# Mutating a nanobody against a Lactobacillus DUF1797 protein

A single phenylalanine, carried on a strand, marks the surface examined here. It belongs to the target, a DUF1797 domain-containing protein from an unclassified Lactobacillus; the sequence shown may be just one domain. The binder is a nanobody (VHH). All structures and binding effects below are computed predictions, not experimental measurements.

Target sequence: MKSELEGIIKRLIAMQDGSGDIKSRHFEKDGKDLAKVTYDEDNKIFQVDEIVSGESYKFDNIDLVAIEIYDILGA

Starting nanobody: EVQLVESGGGLVQAGGSLRLSCVASGITISDHLLAWYRQPPGNERDWVATIRYSLTSYADSVKGRFTVSRDNAKNTLYLQMNSLEPEDTATYYCWDKQAGIWGQGTLVTVSS

In silico complex, binder last:
Amino acid sequence: MKSELEGIIKRLIAMQDGSGDIKSRHFEKDGKDLAKVTYDEDNKIFQVDEIVSGESYKFDNIDLVAIEIYDILGA
Amino acid sequence: EVQLVESGGGLVQAGGSLRLSCVASGITISDHLLAWYRQPPGNERDWVATIRYSLTSYADSVKGRFTVSRDNAKNTLYLQMNSLEPEDTATYYCWDKQAGIWGQGTLVTVSS
């Protein structure tokens, strides 16, 4: 049994542990780009850009980011 | 009709406290991502705080001073604002991501 949420969380943790520069990652489903996540290491803030809606959200809580990505991918 | 209605804004002295409410009608918000934004006079709308389930997130400028919460039985989102500063003066809006709607806003003025 695979956990999509586990996969999302692992990718977000990897962004926190990266180079120290702002890093972005895209989350896709069925070949469609649905979300772009950027991590600001200096401020410890994730930003989620929802591609279809054009809306952007900021979080200092990785669990909120993961839940929102999961919802975006399942929509 | 689906709507969000903010209340609790007003004039308060610097260092004071204020609690904003956002009552939802026509939808149930219990599993929704809810947020507070604010628009200072002559400026753009800025993110303040977000809540979903028991998880919260805050802008740096309000951390330790503001607390977002909700009461699912009352279908209401709250923002407790403590240690208010003149820079917190703004119109405060609530937002429901899943419903895609904003409230009308409630004005908070913090005097020195």

Numbering is sequential along each chain and follows no antibody scheme. The starting design, which has no reliable modelled position on the target, is the first running best.

## 1. Arg52Tyr

The binder's Arg52, in CDR2, becomes tyrosine; its original partners are unknown. This candidate is predicted to bind more weakly and is dropped. A flexible cation has given way to a neutral ring, but the pose remains too uncertain to show why that matters.

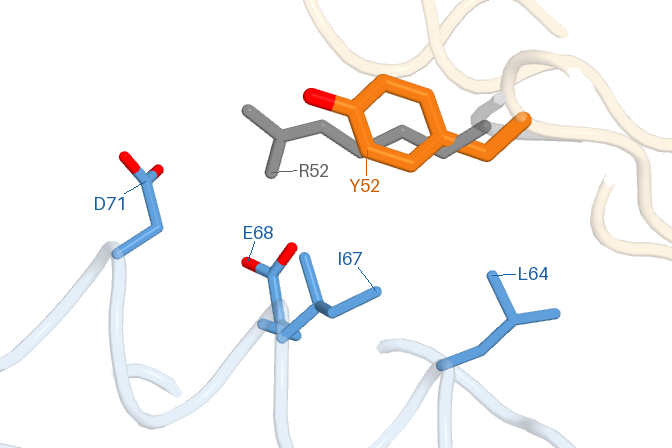
Arg52Tyr, with the old side chain in gray, the new one in orange, and target Leu64, Ile67, Glu68 and Asp71 in blue. Throughout, dashed lines are the polar contacts of just the one model drawn; the text goes by what most predictions agree on, which may be fewer bonds.

## 2. Ser57Leu

Leucine replaces the small, polar Ser57 of CDR2, which also has no established contacts. The mutation is predicted to be harmful. The added bulk may be hard to accommodate, although no dependable pose is available to check this.

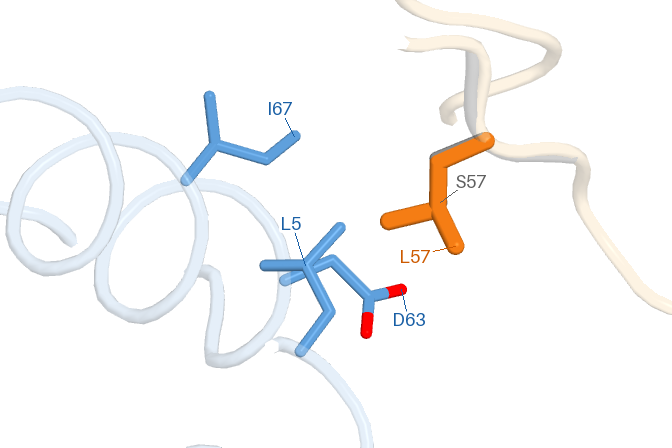
Ser57Leu near target Leu5, Asp63 and Ile67, with the old binder laid onto the new pose.

## 3. Tyr58Trp

The binder's Tyr58, in CDR2 and without known partners, becomes the larger tryptophan. Predicted binding is essentially unchanged, so tyrosine stays. Trp58 makes a backbone hydrogen bond to target Asp60, a contact that needs no particular ring, which may explain the indifference.

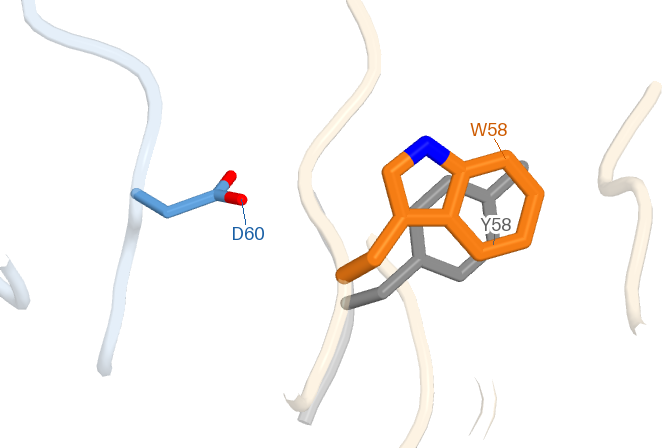
Tyr58Trp beside target Asp60.

## 4. Trp95Ile

In CDR3, Trp95 trades its broad ring for branched isoleucine. The exchange is predicted to be harmless, but it brings no gain and is not kept. Neither version docks reliably, so contacts cannot explain the result.

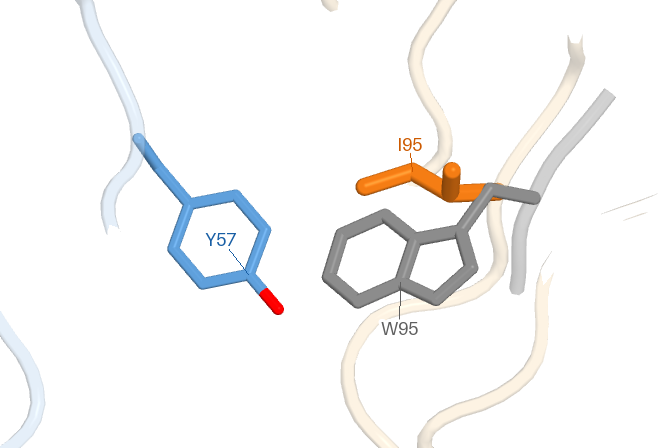
Trp95Ile beside target Tyr57.

## 5. Arg52Leu

Arg52 of CDR2 now becomes leucine, which is shorter and purely hydrophobic. Weaker binding is predicted, and the placement stays unresolved. Tyrosine and leucine both remove a positive charge, suggesting that the charge is useful here.

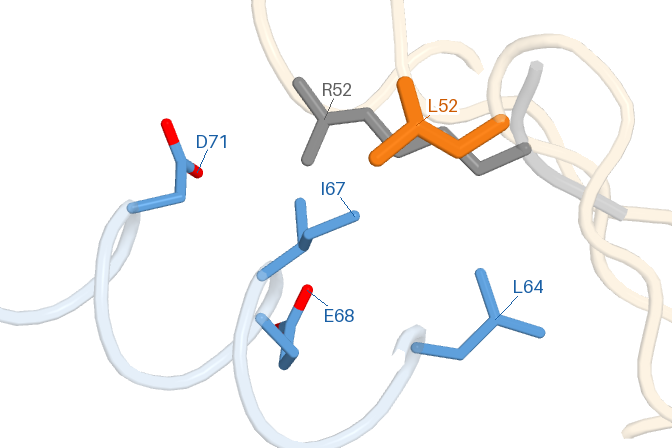
Arg52Leu with target Leu64, Ile67, Glu68 and Asp71.

## 6. Lys97Arg

Arginine replaces Lys97 in CDR3, keeping the charge but spreading it over a wider, flat group. The candidate is predicted to bind more weakly. No contacts can be trusted before or after, but charge alone seems insufficient at this position.

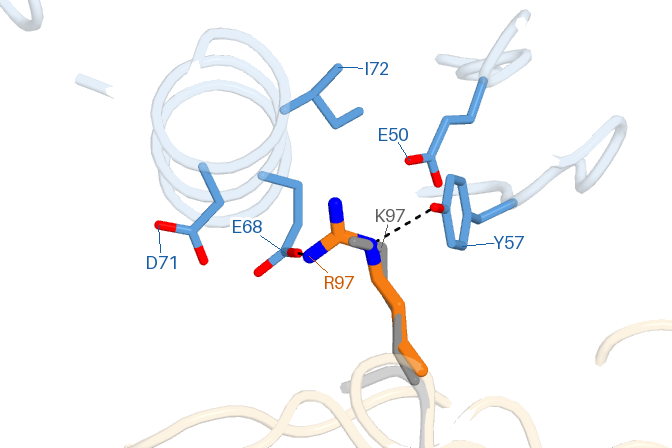
Lys97Arg with target Glu50, Tyr57, Glu68, Asp71 and Ile72.

## 7. Leu33Val

Leu33 in CDR1, whose partners are undefined, shortens to valine. This is predicted to be harmful. Lost reach is one possible cause, though the binding geometry is still unsettled.

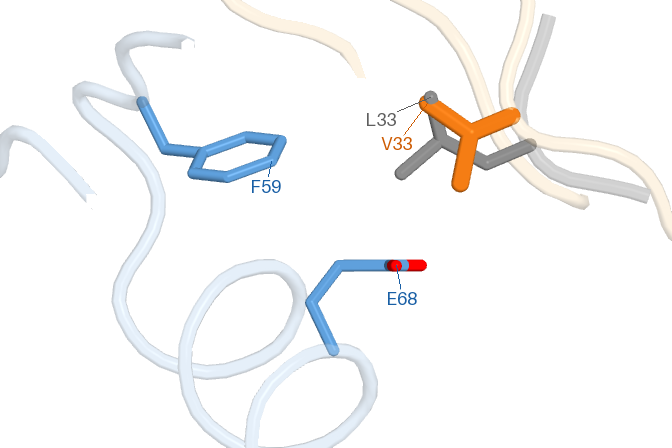
Leu33Val near target Phe59 and Glu68.

## 8. Tyr53Asp

The aromatic Tyr53 of CDR2 becomes a short, negatively charged aspartate. Predicted binding weakens, leaving the starting design as the running best. Without a trustworthy pose, losing the ring cannot be separated from gaining the charge.

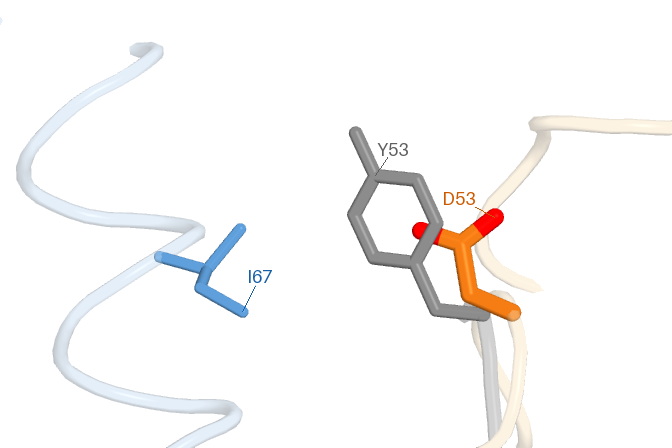
Tyr53Asp beside target Ile67.

## 9. Leu33Arg

Leu33 in CDR1, still without defined contacts, becomes the longer, positively charged arginine. The candidate is predicted to bind more tightly and becomes the running best.

The nanobody now has a well-defined pose. Arg33 lies against target Tyr57 and Phe59 and forms a salt bridge with the target's helical Glu68. Arginine probably suits this spot because one side chain can both rest on the strand's aromatic rings and reach an acid on the helix.

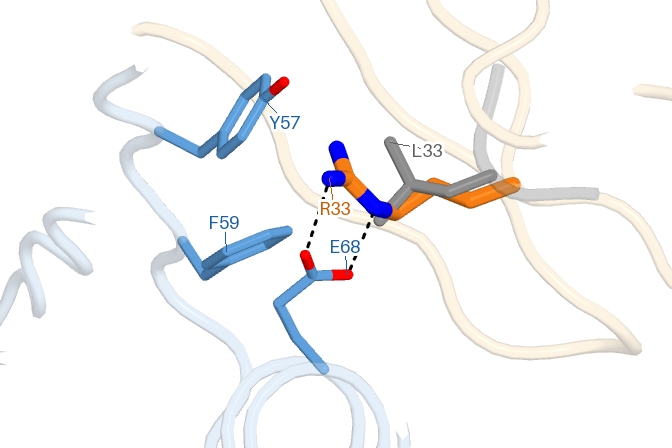
Leu33Arg with target Tyr57, Phe59 and Glu68.

## 10. Arg52Gln

In the running best, the binder's Arg52 rests on target Ile67 and pairs with Asp71, both on the helix. It becomes glutamine, a mutation predicted to be harmful. The pose turns uncertain again. Aromatic, aliphatic and polar replacements have all fared worse than arginine, plausibly because none can form that salt bridge.

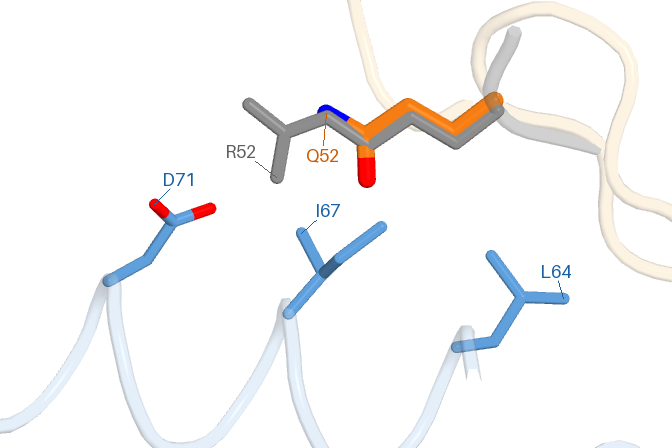
Arg52Gln near target Leu64, Ile67 and Asp71.

## 11. Ser57Gly

The binder's Ser57 touches target Phe59 and hydrogen-bonds to both the backbone and side chain of Asp60, in a target loop. Mutation to glycine removes its side chain. The modelled interface improves, and Ser57Gly joins Leu33Arg in the running best.

Gly57 only grazes target Asp60 and Leu64, so its contacts do not explain the gain. Glycine may let CDR2 sit closer or adopt an easier backbone conformation. Limited room would also fit the earlier result with leucine.

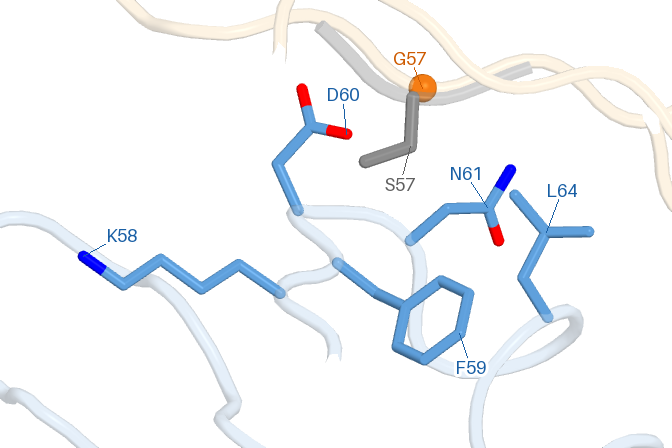
Ser57Gly with target Lys58, Phe59, Asp60, Asn61 and Leu64.

## 12. Arg33Lys

Lysine replaces the binder's Arg33, which spans target Tyr57, Phe59 and Glu68. Much weaker binding is predicted, and the nanobody loses its defined placement. Since the charge is preserved, arginine's extra reach and flat guanidinium group, able to donate several hydrogen bonds, are the likely requirements.

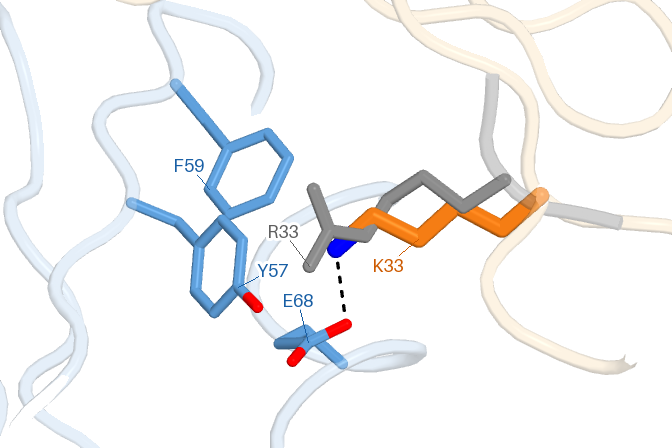
Arg33Lys with target Tyr57, Phe59 and Glu68.

## 13. Tyr58Arg

The binder's Tyr58, linked to target Asp60 by a backbone hydrogen bond, becomes arginine. The modelled interface deteriorates, and tyrosine is retained.

The backbone bond survives, but elsewhere the binder's Lys97 loses its salt bridge to target Glu68. Given that tryptophan is tolerated, an aromatic residue here may help maintain the nanobody's orientation.

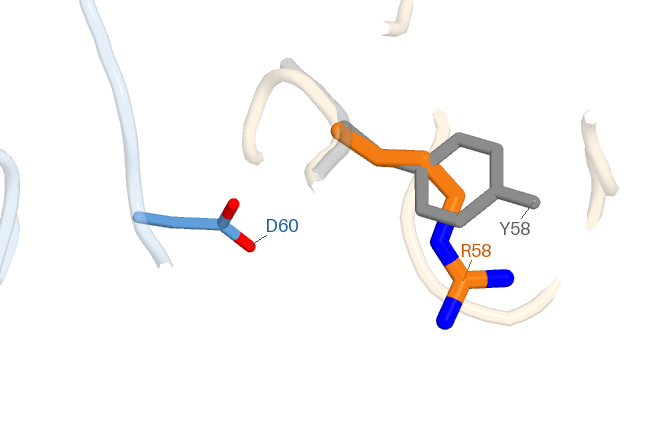
Tyr58Arg beside target Asp60.

## 14. Trp95Val

Trp95 of CDR3, in light contact with target Glu55 and Tyr57, becomes valine. This candidate is predicted to bind far more weakly and has no dependable pose.

Such faint contacts do not account for the size of the loss. Isoleucine is tolerated in the starting design, so the ring may matter only once there is a defined interface to support, or valine may simply be too small.

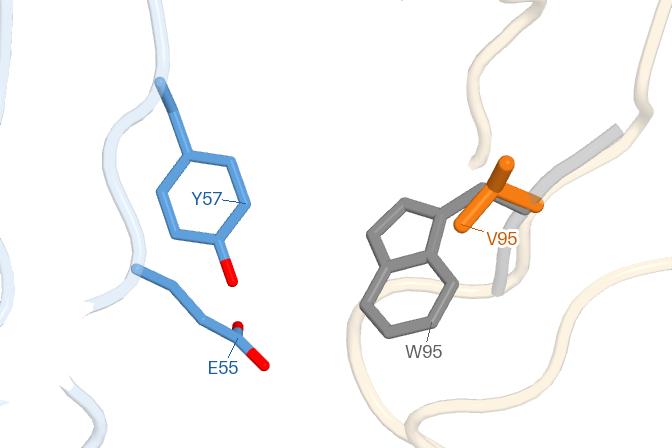
Trp95Val near target Glu55 and Tyr57, with the variant laid onto the earlier design's pose.

## 15. Lys97Tyr

Lys97 of CDR3 forms salt bridges with target Glu50 and Glu68 while lying along Tyr57. Its replacement by tyrosine is predicted to be very harmful, and the docking becomes unreliable. A neutral ring cannot balance the two acids. Together with the arginine result, this suggests a need for lysine's compact charge on a slender chain.

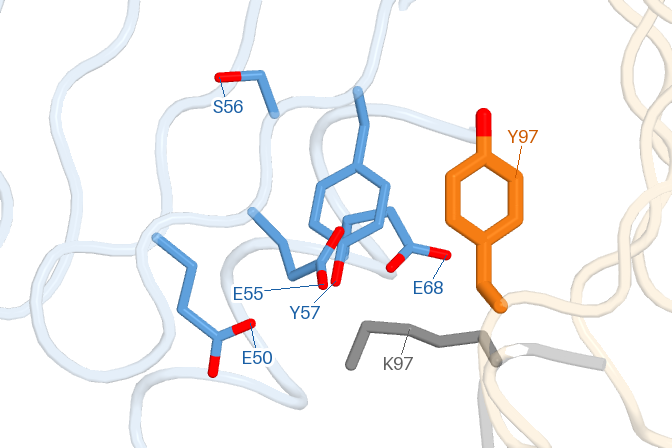
Lys97Tyr with target Glu50, Glu55, Ser56, Tyr57 and Glu68.

## 16. Thr50Pro

Thr50 of CDR2, which contacts target Leu64, becomes proline. The mutation is predicted to be helpful and is carried forward with Leu33Arg and Ser57Gly.

Pro50 meets both Leu64 and Phe59 of the target, and the binder's framework Trp47 gains contact with Phe59 too. Replacing a hydroxyl-bearing side chain with a compact nonpolar ring probably gives a closer match to this hydrophobic patch. A stiffer backbone may also contribute.

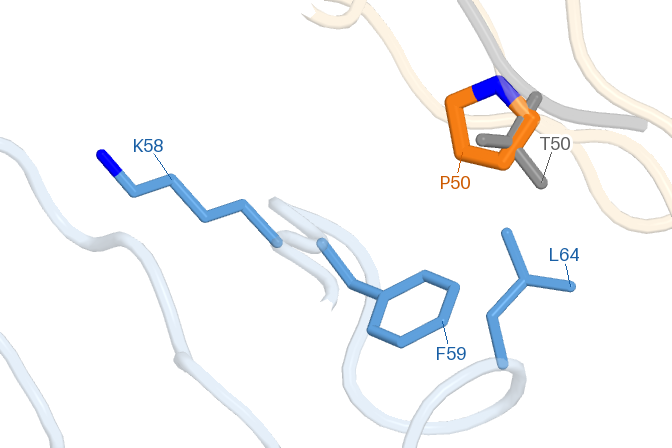
Thr50Pro with target Lys58, Phe59 and Leu64.

## 17. Arg33Glu

Glutamate reverses the charge of the binder's Arg33, the partner of target Tyr57, Phe59 and Glu68. The modelled interface deteriorates sharply. Glu33 sits close to Glu68, so repulsion likely replaces attraction. A new contact between the binder's Leu55 and target Ile67 does not compensate.

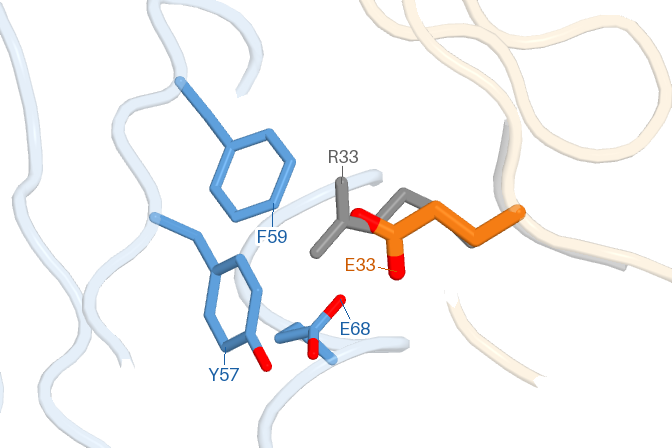
Arg33Glu with target Tyr57, Phe59 and Glu68.

## 18. Ile51Leu

Ile51 of CDR2, which just brushes target Leu64, becomes its isomer leucine. The prediction is for much weaker binding, with no settled pose. The marginal contact offers little explanation; isoleucine's branching may instead support the shape of CDR2 between Pro50 and Arg52.

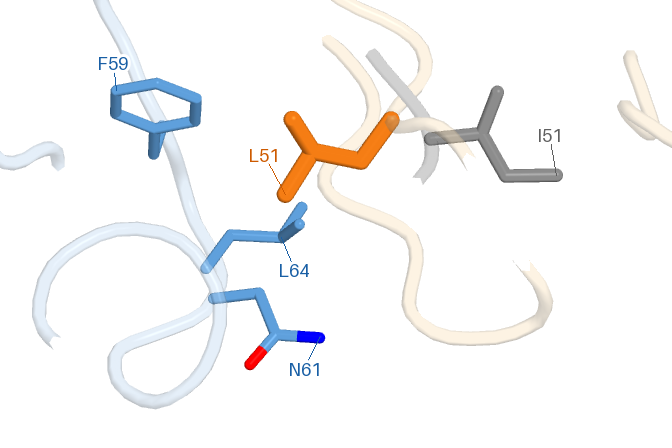
Ile51Leu near target Phe59, Asn61 and Leu64, with the variant laid onto the earlier design's pose.

## 19. Arg33Ser

The binder's Arg33, set against target Tyr57 and Phe59 and paired with Glu68, shrinks to serine. This is predicted to be strongly harmful, so arginine stays.

Ser33 hydrogen-bonds to Glu68, but the salt bridge and aromatic packing are gone, and the binder's Trp47 loses contact with target Phe59. A polar link to the acid apparently replaces too little of what arginine does.

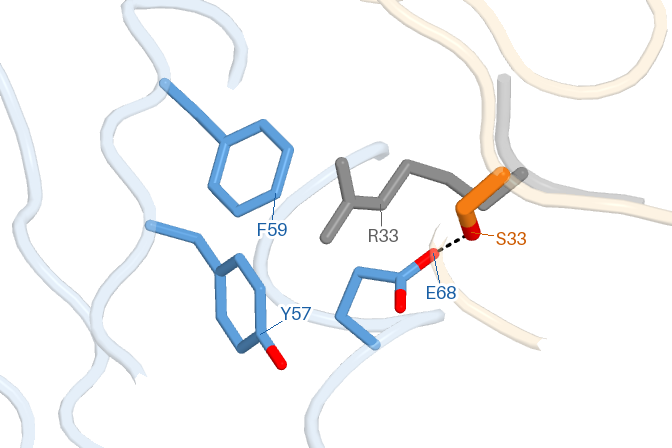
Arg33Ser with target Tyr57, Phe59 and Glu68.

## The final design

The best design overall is candidate 16, carrying Leu33Arg, Thr50Pro and Ser57Gly. It is predicted to bind far more tightly than the starting nanobody, and its interface is modelled with confidence.

Final sequence: EVQLVESGGGLVQAGGSLRLSCVASGITISDHRLAWYRQPPGNERDWVAPIRYSLTGYADSVKGRFTVSRDNAKNTLYLQMNSLEPEDTATYYCWDKQAGIWGQGTLVTVSS

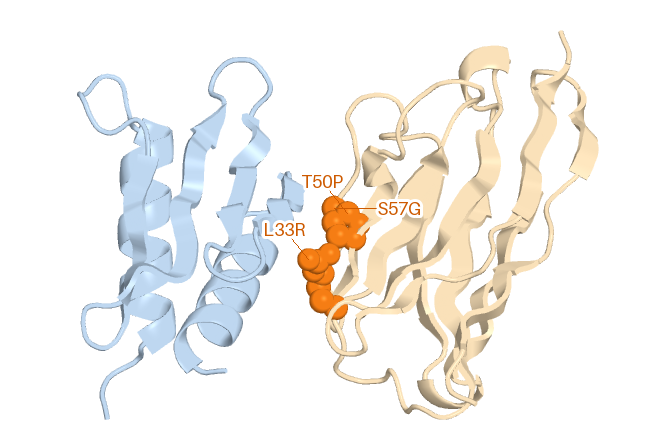
The whole final complex, with the target in pale blue, the binder in pale orange and the side chains that differ from the start as orange spheres.

## What this target wants from a binder

The predictions favor a binder that covers the target's Tyr57, Phe59, Leu64 and Ile67 while placing specific cations at the surrounding acids. Binder position 33 needs arginine, which combines aromatic packing with a salt bridge to target Glu68. Position 52 favors arginine for target Ile67 and Asp71, whereas position 97 favors lysine between target Glu50 and Glu68.

Near target Phe59 and Leu64, the models prefer compact binder residues: proline at 50 and glycine at 57. Larger binder side chains complete the packing, with Trp47 on target Ile45, Lys58 and Phe59, Tyr53 on Ile67, Leu55 on Asp63 and Leu64, and Trp95 on Tyr57. Along the target loop, the binder's Thr56 and Tyr58 make backbone hydrogen bonds to Asn61 and Asp60 respectively, and its framework Lys63 pairs with Asp60.

The predictions argue against neutralizing binder positions 33, 52 or 97, putting an acid at 33 or 53, and placing leucine at 57, arginine at 58 or valine at 95. They also discourage treating similar residues as interchangeable, since Arg33Lys, Lys97Arg and Ile51Leu all weaken predicted binding.